Mutating a nanobody against a TIR domain-containing protein

The target is a TIR domain-containing protein from Mycobacteriaceae, possibly a single domain of it: MARRVYFAFDYQDVFKVNQVRRAGQFVGVARSGFLDASQWEKLKLLDRAVIKRTIDTSLINTSVTVVVVGARTASREWVRYELDASIARGNGLLGVYLPGESGHPKPSALERVGAPLFNFDSQRFATWVETAALRAGRL

The starting nanobody, numbered sequentially rather than by an antibody scheme, is: QVQLQESGGGLVQPGGSLRLSCAASGFTFSEFQMRWYRQAPGEEREFVAFITESGGSTNYADSVKGRFTISRDNGKNTLYLQMNSLKPEDTAVYFCVALHFDYPPSWGQGTQVTVSS

All structures and binding effects described here are predicted by computation, not measured in a laboratory.

1. What does Leu99→Gln do to the starting design, our first template? The binder's Leu99, in the CDR3 loop, rests against the target's Leu134 and Arg135. The modelled interaction gets much weaker, and the variant cannot be placed reliably on the target. A polar amide is probably a poor substitute for leucine beside these largely hydrocarbon side chains.

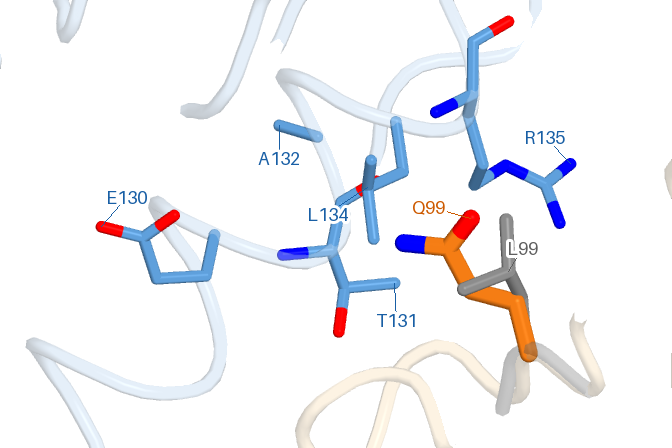
Leu99→Gln, laid onto the template's pose near target residues Glu130, Thr131, Ala132, Leu134 and Arg135, with the old side chain gray, the new one orange and the target's residues blue. The close-ups each come from a single predicted structure, whose polar contacts are dashed; a bond that most other predictions lack is treated as absent in the text.

2. How does Glu31→Asp fare? The binder's Glu31, in CDR1, has no lasting contact with the target. The modelled interaction stays about the same, so the template is kept. Aspartate makes no lasting contact either, and shortening a side chain away from the interface while keeping its charge presumably changes little.

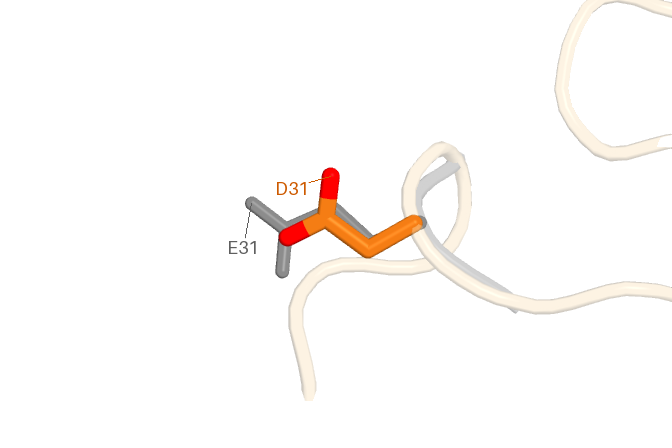
Glu31→Asp, with no target residue near enough to be drawn.

3. What follows from Pro104→Ile? This CDR3 proline only grazes the target's Thr127. The result is a weaker modelled interaction, with no dependable binding arrangement. So light a contact does not explain the loss, though branched isoleucine may suit the local shape of the loop less well.

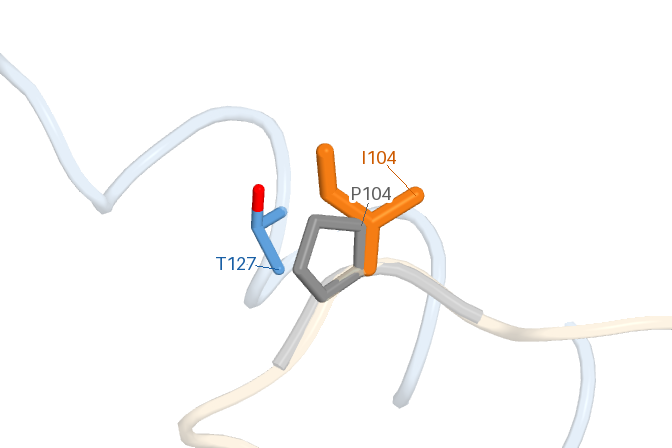
Pro104→Ile beside the target's Thr127.

4. What happens next door, with Pro105→His? The binder's Pro105 lies against Glu130 and Leu134 on a target helix. The modelled interaction weakens, and the binder's placement becomes uncertain. Proline offers a compact nonpolar ring and restricts the backbone, and the larger, more polar histidine likely reproduces neither feature.

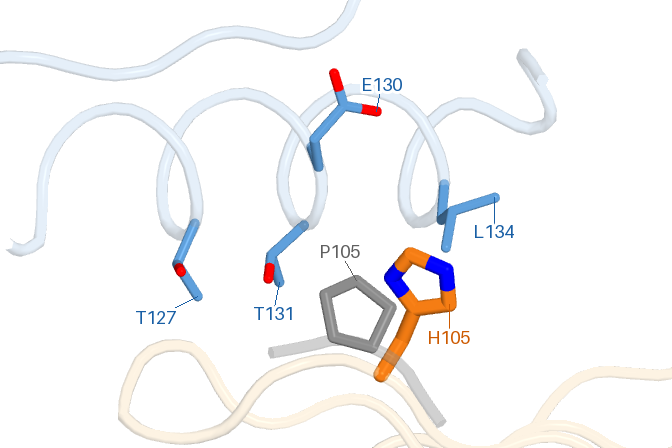
Pro105→His with the target's Thr127, Glu130, Thr131 and Leu134.

5. What is the effect of Pro104→Tyr? The template still has proline here, just brushing the target's Thr127. The modelled interaction gets stronger, and this variant becomes the template. Tyr104 lies against both Thr127 and Glu130 of the target, which suggests that its broad, flat ring covers helix surface that proline hardly reaches.

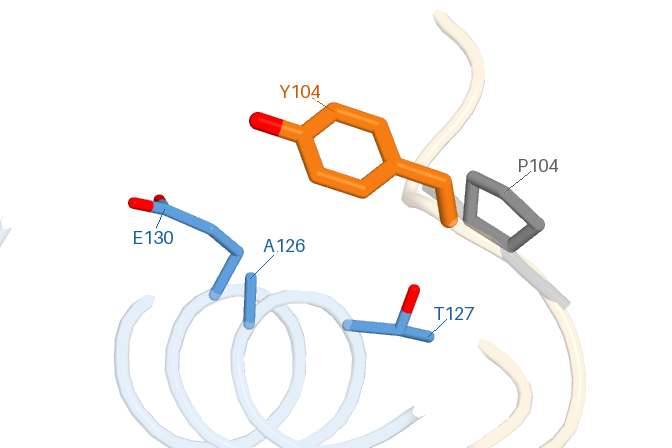
Pro104→Tyr with the target's Ala126, Thr127 and Glu130.

6. How does the design respond to Tyr103→Glu? The binder's Tyr103, also in CDR3, makes only glancing contact with the target's Thr127 and Thr131. The modelled interaction becomes far weaker, and no reliable pose emerges. The contacts alone do not account for this. The ring may support the loop's shape, or an added negative charge may be unwelcome near the binder's Asp102 and the target's Glu130.

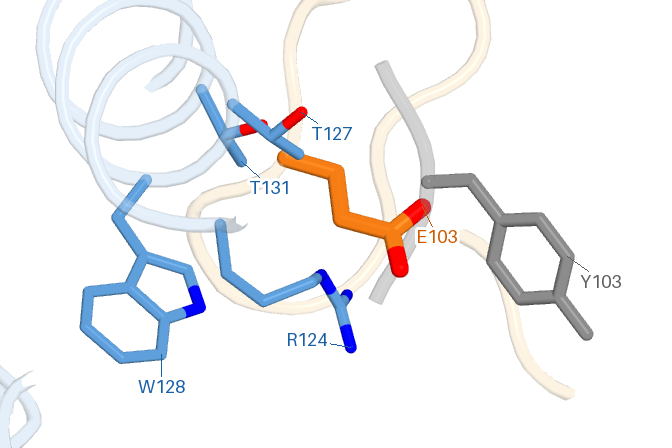
Tyr103→Glu, laid onto the template's pose, with the target's Arg124, Thr127, Trp128 and Thr131.

7. What comes of Phe101→Glu? The binder's Phe101, in CDR3, nestles among the target's Pro116, Phe118, Trp128, Thr131, Ala132 and Arg135, and forms a backbone hydrogen bond with Trp128. This step leaves the modelled interaction much weaker and the pose unresolved. The pocket is mostly nonpolar, so glutamate would give up the ring's packing and bury a charge, a cost that Arg135 apparently cannot offset.

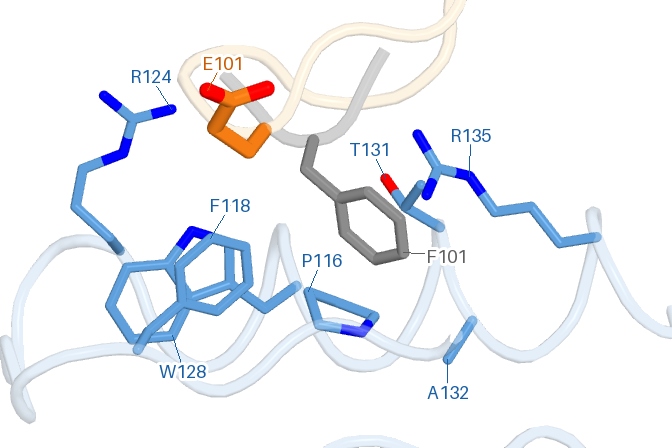
Phe101→Glu with the target's Pro116, Phe118, Arg124, Trp128, Thr131, Ala132 and Arg135.

8. Where does Pro105→Leu lead? In the present template, the binder's Pro105 touches the target's Glu130, Thr131 and Leu134. The modelled interaction weakens sharply, with no trustworthy placement of the binder. Being nonpolar is evidently not enough here. Since histidine also loses ground, proline's compact shape or its hold on the backbone probably matters.

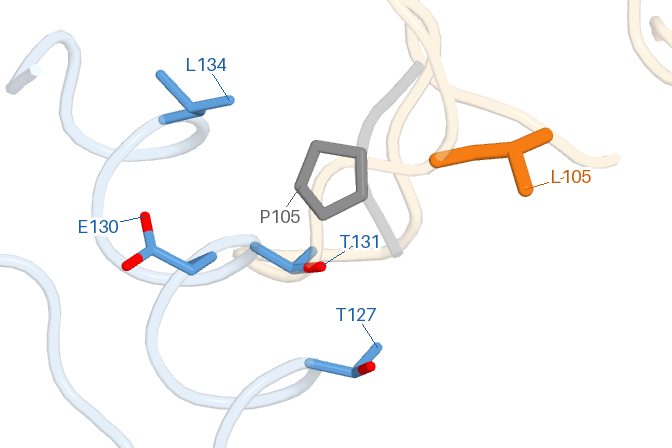
Pro105→Leu, laid onto the template's pose, with the target's Thr127, Glu130, Thr131 and Leu134.

9. What does Tyr104→Leu change? The binder's Tyr104 covers the target's Thr127 and Glu130. With leucine, the modelled interaction is much weaker and the complex has no well-defined arrangement. Together with isoleucine in step 3, this suggests that a branched aliphatic group is a poor match for this polar stretch of helix.

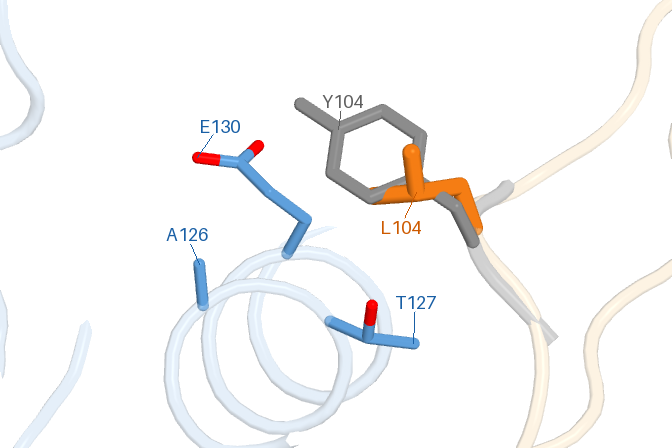
Tyr104→Leu with the target's Ala126, Thr127 and Glu130.

10. How does Phe101→Tyr play out? The binder's Phe101 fills the pocket lined by the target's Pro116, Phe118, Trp128, Thr131, Ala132 and Arg135. The modelled interaction grows stronger, and Tyr101 joins Tyr104 in the template. The new ring meets the same target residues, although the backbone hydrogen bond to Trp128 is not seen in this model, and the binder's Phe47 loses contact with the target's Gly137. The pocket seems to want an aromatic ring and to have room for a hydroxyl, but the contacts do not explain the gain.

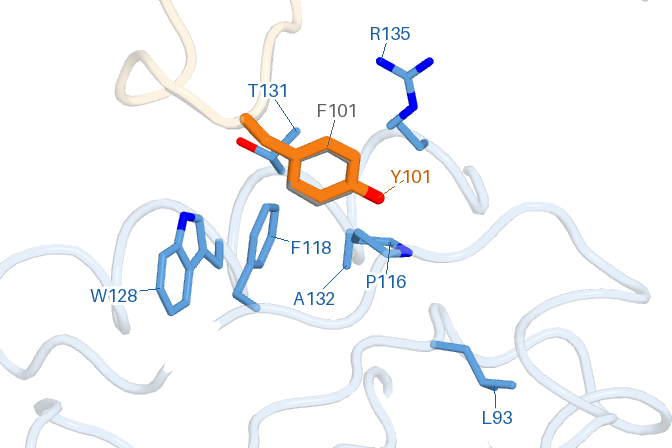
Phe101→Tyr with the target's Leu93, Pro116, Phe118, Trp128, Thr131, Ala132 and Arg135.

11. What happens with Asp102→Arg? The binder's Asp102, in CDR3, forms a salt bridge with the target's Arg124. A far weaker modelled interaction results, and the binder has no dependable position. Reversing the charge likely replaces an attraction with repulsion between two arginines.

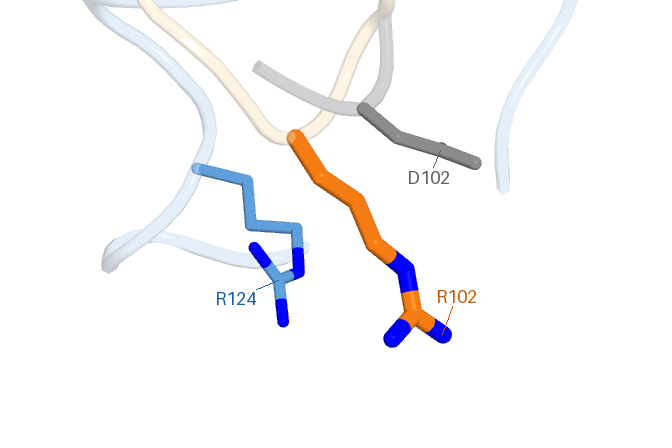
Asp102→Arg beside the target's Arg124.

12. What does His100→Ser bring? This CDR3 histidine makes only faint contact with the target's Thr131. The modelled interaction gets weaker. Ser100 has a backbone hydrogen bond with Thr131, but the binder's Gln33 no longer rests on the target's Arg135, and the binder's Arg35 stops packing against the target's Leu134. Histidine may help position its neighbours, so that one local bond does not repay the losses elsewhere.

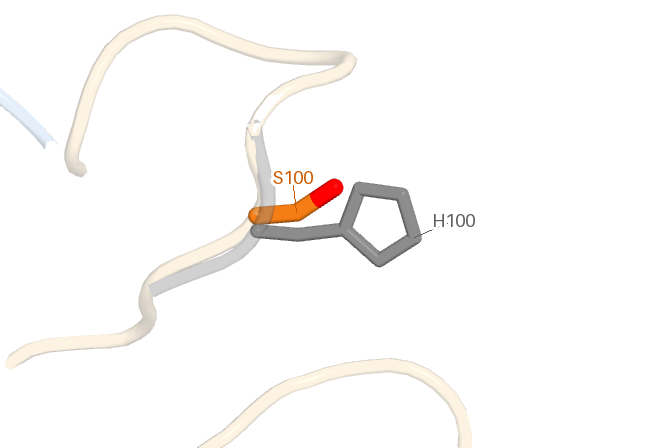
His100→Ser, with no target residue close enough to be drawn.

13. How does Tyr103→Glu behave now that the template carries Tyr101? The binder's Tyr103 still only skims the target's Thr127 and Thr131. As in step 6, the modelled interaction is much weaker and the pose uncertain. Seeing this in both templates suggests that the residue matters more than its light contacts imply, though lost ring and added charge cannot be separated as causes.

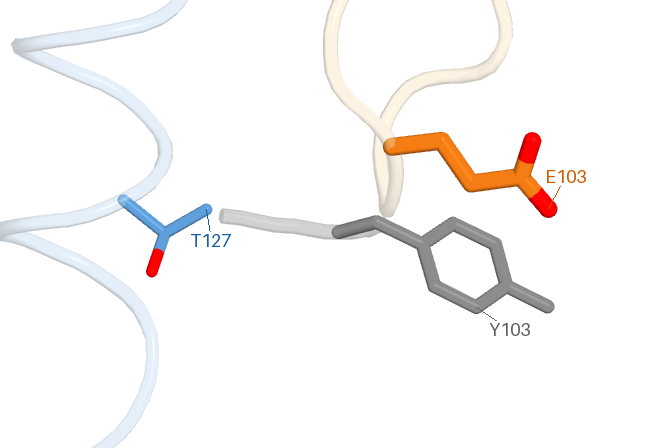
Tyr103→Glu beside the target's Thr127.

14. What is the outcome of Pro105→Ser? The binder's proline sits against the target's Glu130, Thr131 and Leu134. The modelled interaction becomes much weaker, and no convincing pose is found. Serine is small, so excess bulk cannot explain every loss at this position. What histidine, leucine and serine all lack is proline's backbone-closing ring, which probably sets the shape of the loop.

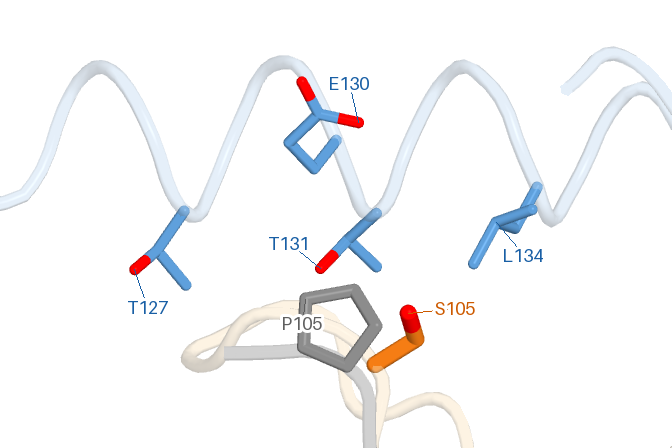
Pro105→Ser, laid onto the template's pose, with the target's Thr127, Glu130, Thr131 and Leu134.

15. How does Tyr104→Ser compare with the template? The binder's tyrosine lies across the target's Thr127 and Glu130. This mutation makes the modelled interaction far weaker. Ser104 just grazes Thr127 and no longer packs against Glu130, so a hydroxyl without the ring's reach and surface appears insufficient.

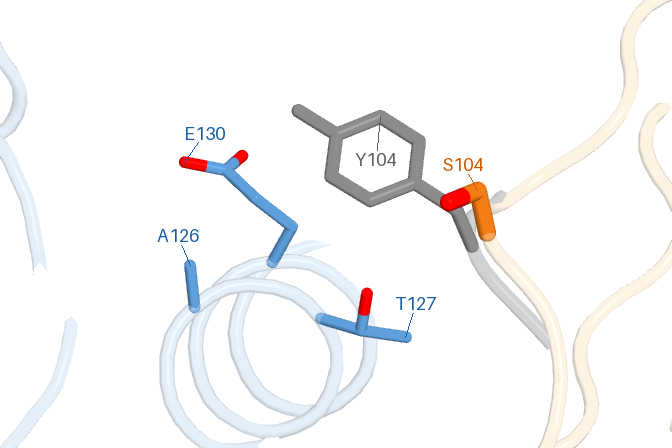
Tyr104→Ser with the target's Ala126, Thr127 and Glu130.

16. And what of Tyr104→Lys? The ring being replaced again contacts the target's Thr127 and Glu130. The modelled interaction gets weaker, though less severely than with serine. Lys104 only brushes Thr127 and forms no salt bridge with Glu130, despite their opposite charges. A flexible chain seems unable to supply the flat packing surface that tyrosine offers.

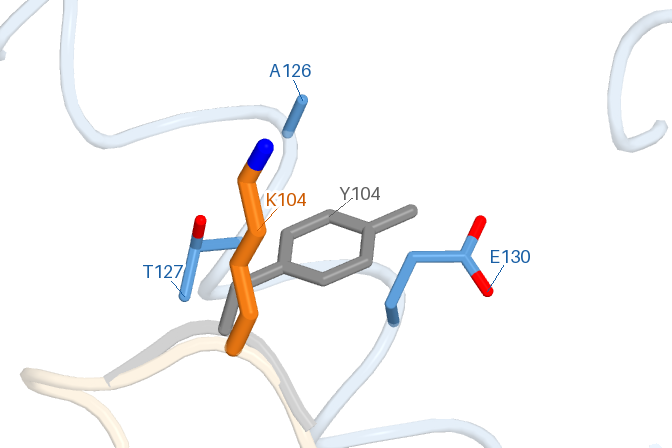
Tyr104→Lys with the target's Ala126, Thr127 and Glu130.

17. What does Pro105→Leu do in the template that includes Tyr101? The binder's Pro105 still meets the target's Glu130, Thr131 and Leu134. Once more the modelled interaction is much weaker, and the binder cannot be placed with any certainty. The apparent need for proline's shape holds with either aromatic residue at binder position 101.

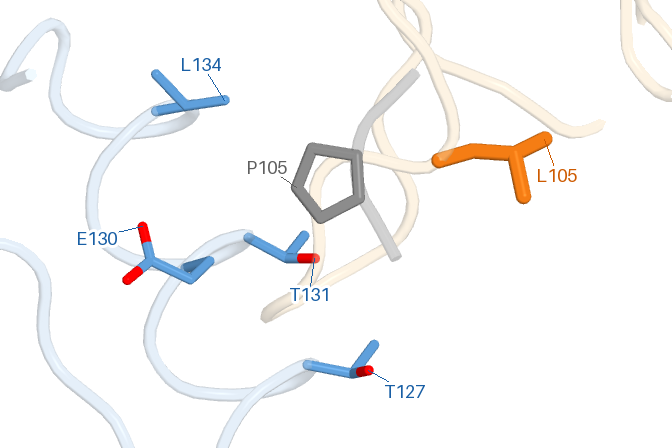
Pro105→Leu, laid onto the template's pose, with the target's Thr127, Glu130, Thr131 and Leu134.

18. What results from Gln33→Ala? The binder's Gln33, in CDR1, leans on the target's Arg135. The modelled interaction gets stronger, and the mutation is carried forward. Ala33 itself scarcely reaches Arg135, but the surrounding contacts shift. The binder's Arg35 trades its packing against the target's Leu134 and Arg135 for packing against Gly137, while the binder's Tyr37 regains packing with Leu134 and its Phe47 with Gly137. The smaller side chain may leave room for this face of the nanobody to settle more favorably.

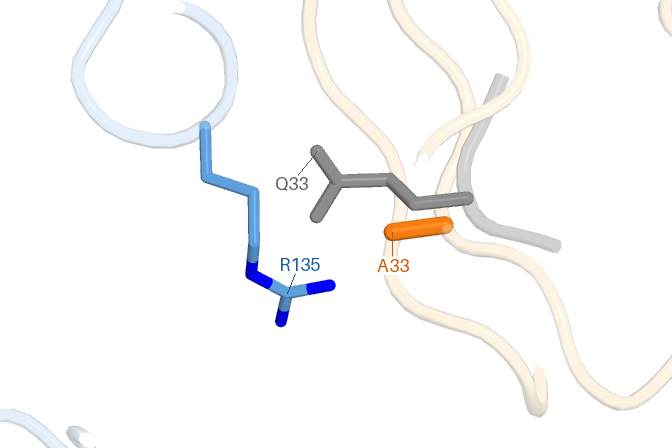
Gln33→Ala beside the target's Arg135.

The best design carries Gln33→Ala + Phe101→Tyr + Pro104→Tyr. Its modelled interaction is much stronger than the starting design's, and its interface is predicted with confidence. Its sequence is: QVQLQESGGGLVQPGGSLRLSCAASGFTFSEFAMRWYRQAPGEEREFVAFITESGGSTNYADSVKGRFTISRDNGKNTLYLQMNSLKPEDTAVYFCVALHYDYYPSWGQGTQVTVSS

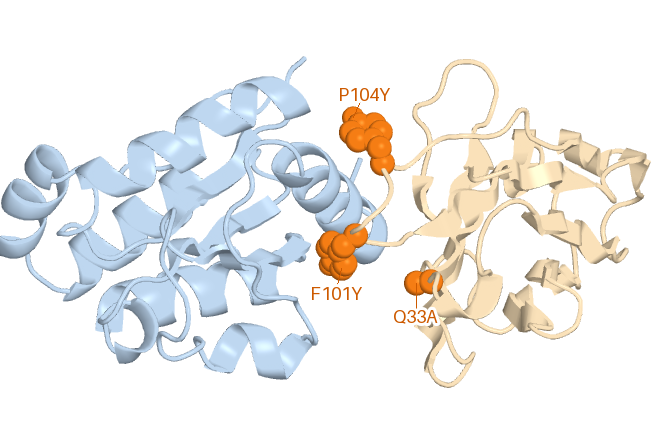
The whole final complex, with the target pale blue, the binder pale orange and the side chains that differ from the start shown as orange spheres.

What does this target want from a binder? The predictions favor a CDR3 loop fitted along the target's helical surface from Arg124 to Arg135. Binder position 101 needs an aromatic ring, with tyrosine preferred over phenylalanine, in the pocket formed by the target's Pro116, Phe118, Trp128, Thr131, Ala132 and Arg135. Around it, the binder's nonpolar Leu99 meets the target's Leu134 and Arg135, acidic Asp102 pairs with Arg124, Tyr104 covers Thr127 and Glu130, and Pro105 sits against Glu130 and Leu134. The binder's His100 and Tyr103 are worth keeping too. In the final model, both His100 and Tyr101 form backbone hydrogen bonds, with the target's Thr131 and Trp128 respectively.

Outside CDR3, the predictions favor small alanine over glutamine at binder position 33. In the final model, the binder's Phe50 packs against the target's Arg135, and its Glu53 forms a salt bridge with that same arginine. The binder's framework residues Tyr37 and Trp107 cover the target's Leu134 and Leu139, Phe47 meets Gly137, and Arg35 and Tyr37 hydrogen-bond to the target's backbone. No step mutates these supporting residues, so their individual importance is untested.

The predictions argue against a polar amide at binder position 99, serine at 100, a negative charge at 101 or 103, and a positive charge at 102. They also disfavor exchanging Tyr104 for an aliphatic, small or flexible residue, and every replacement tried for Pro105.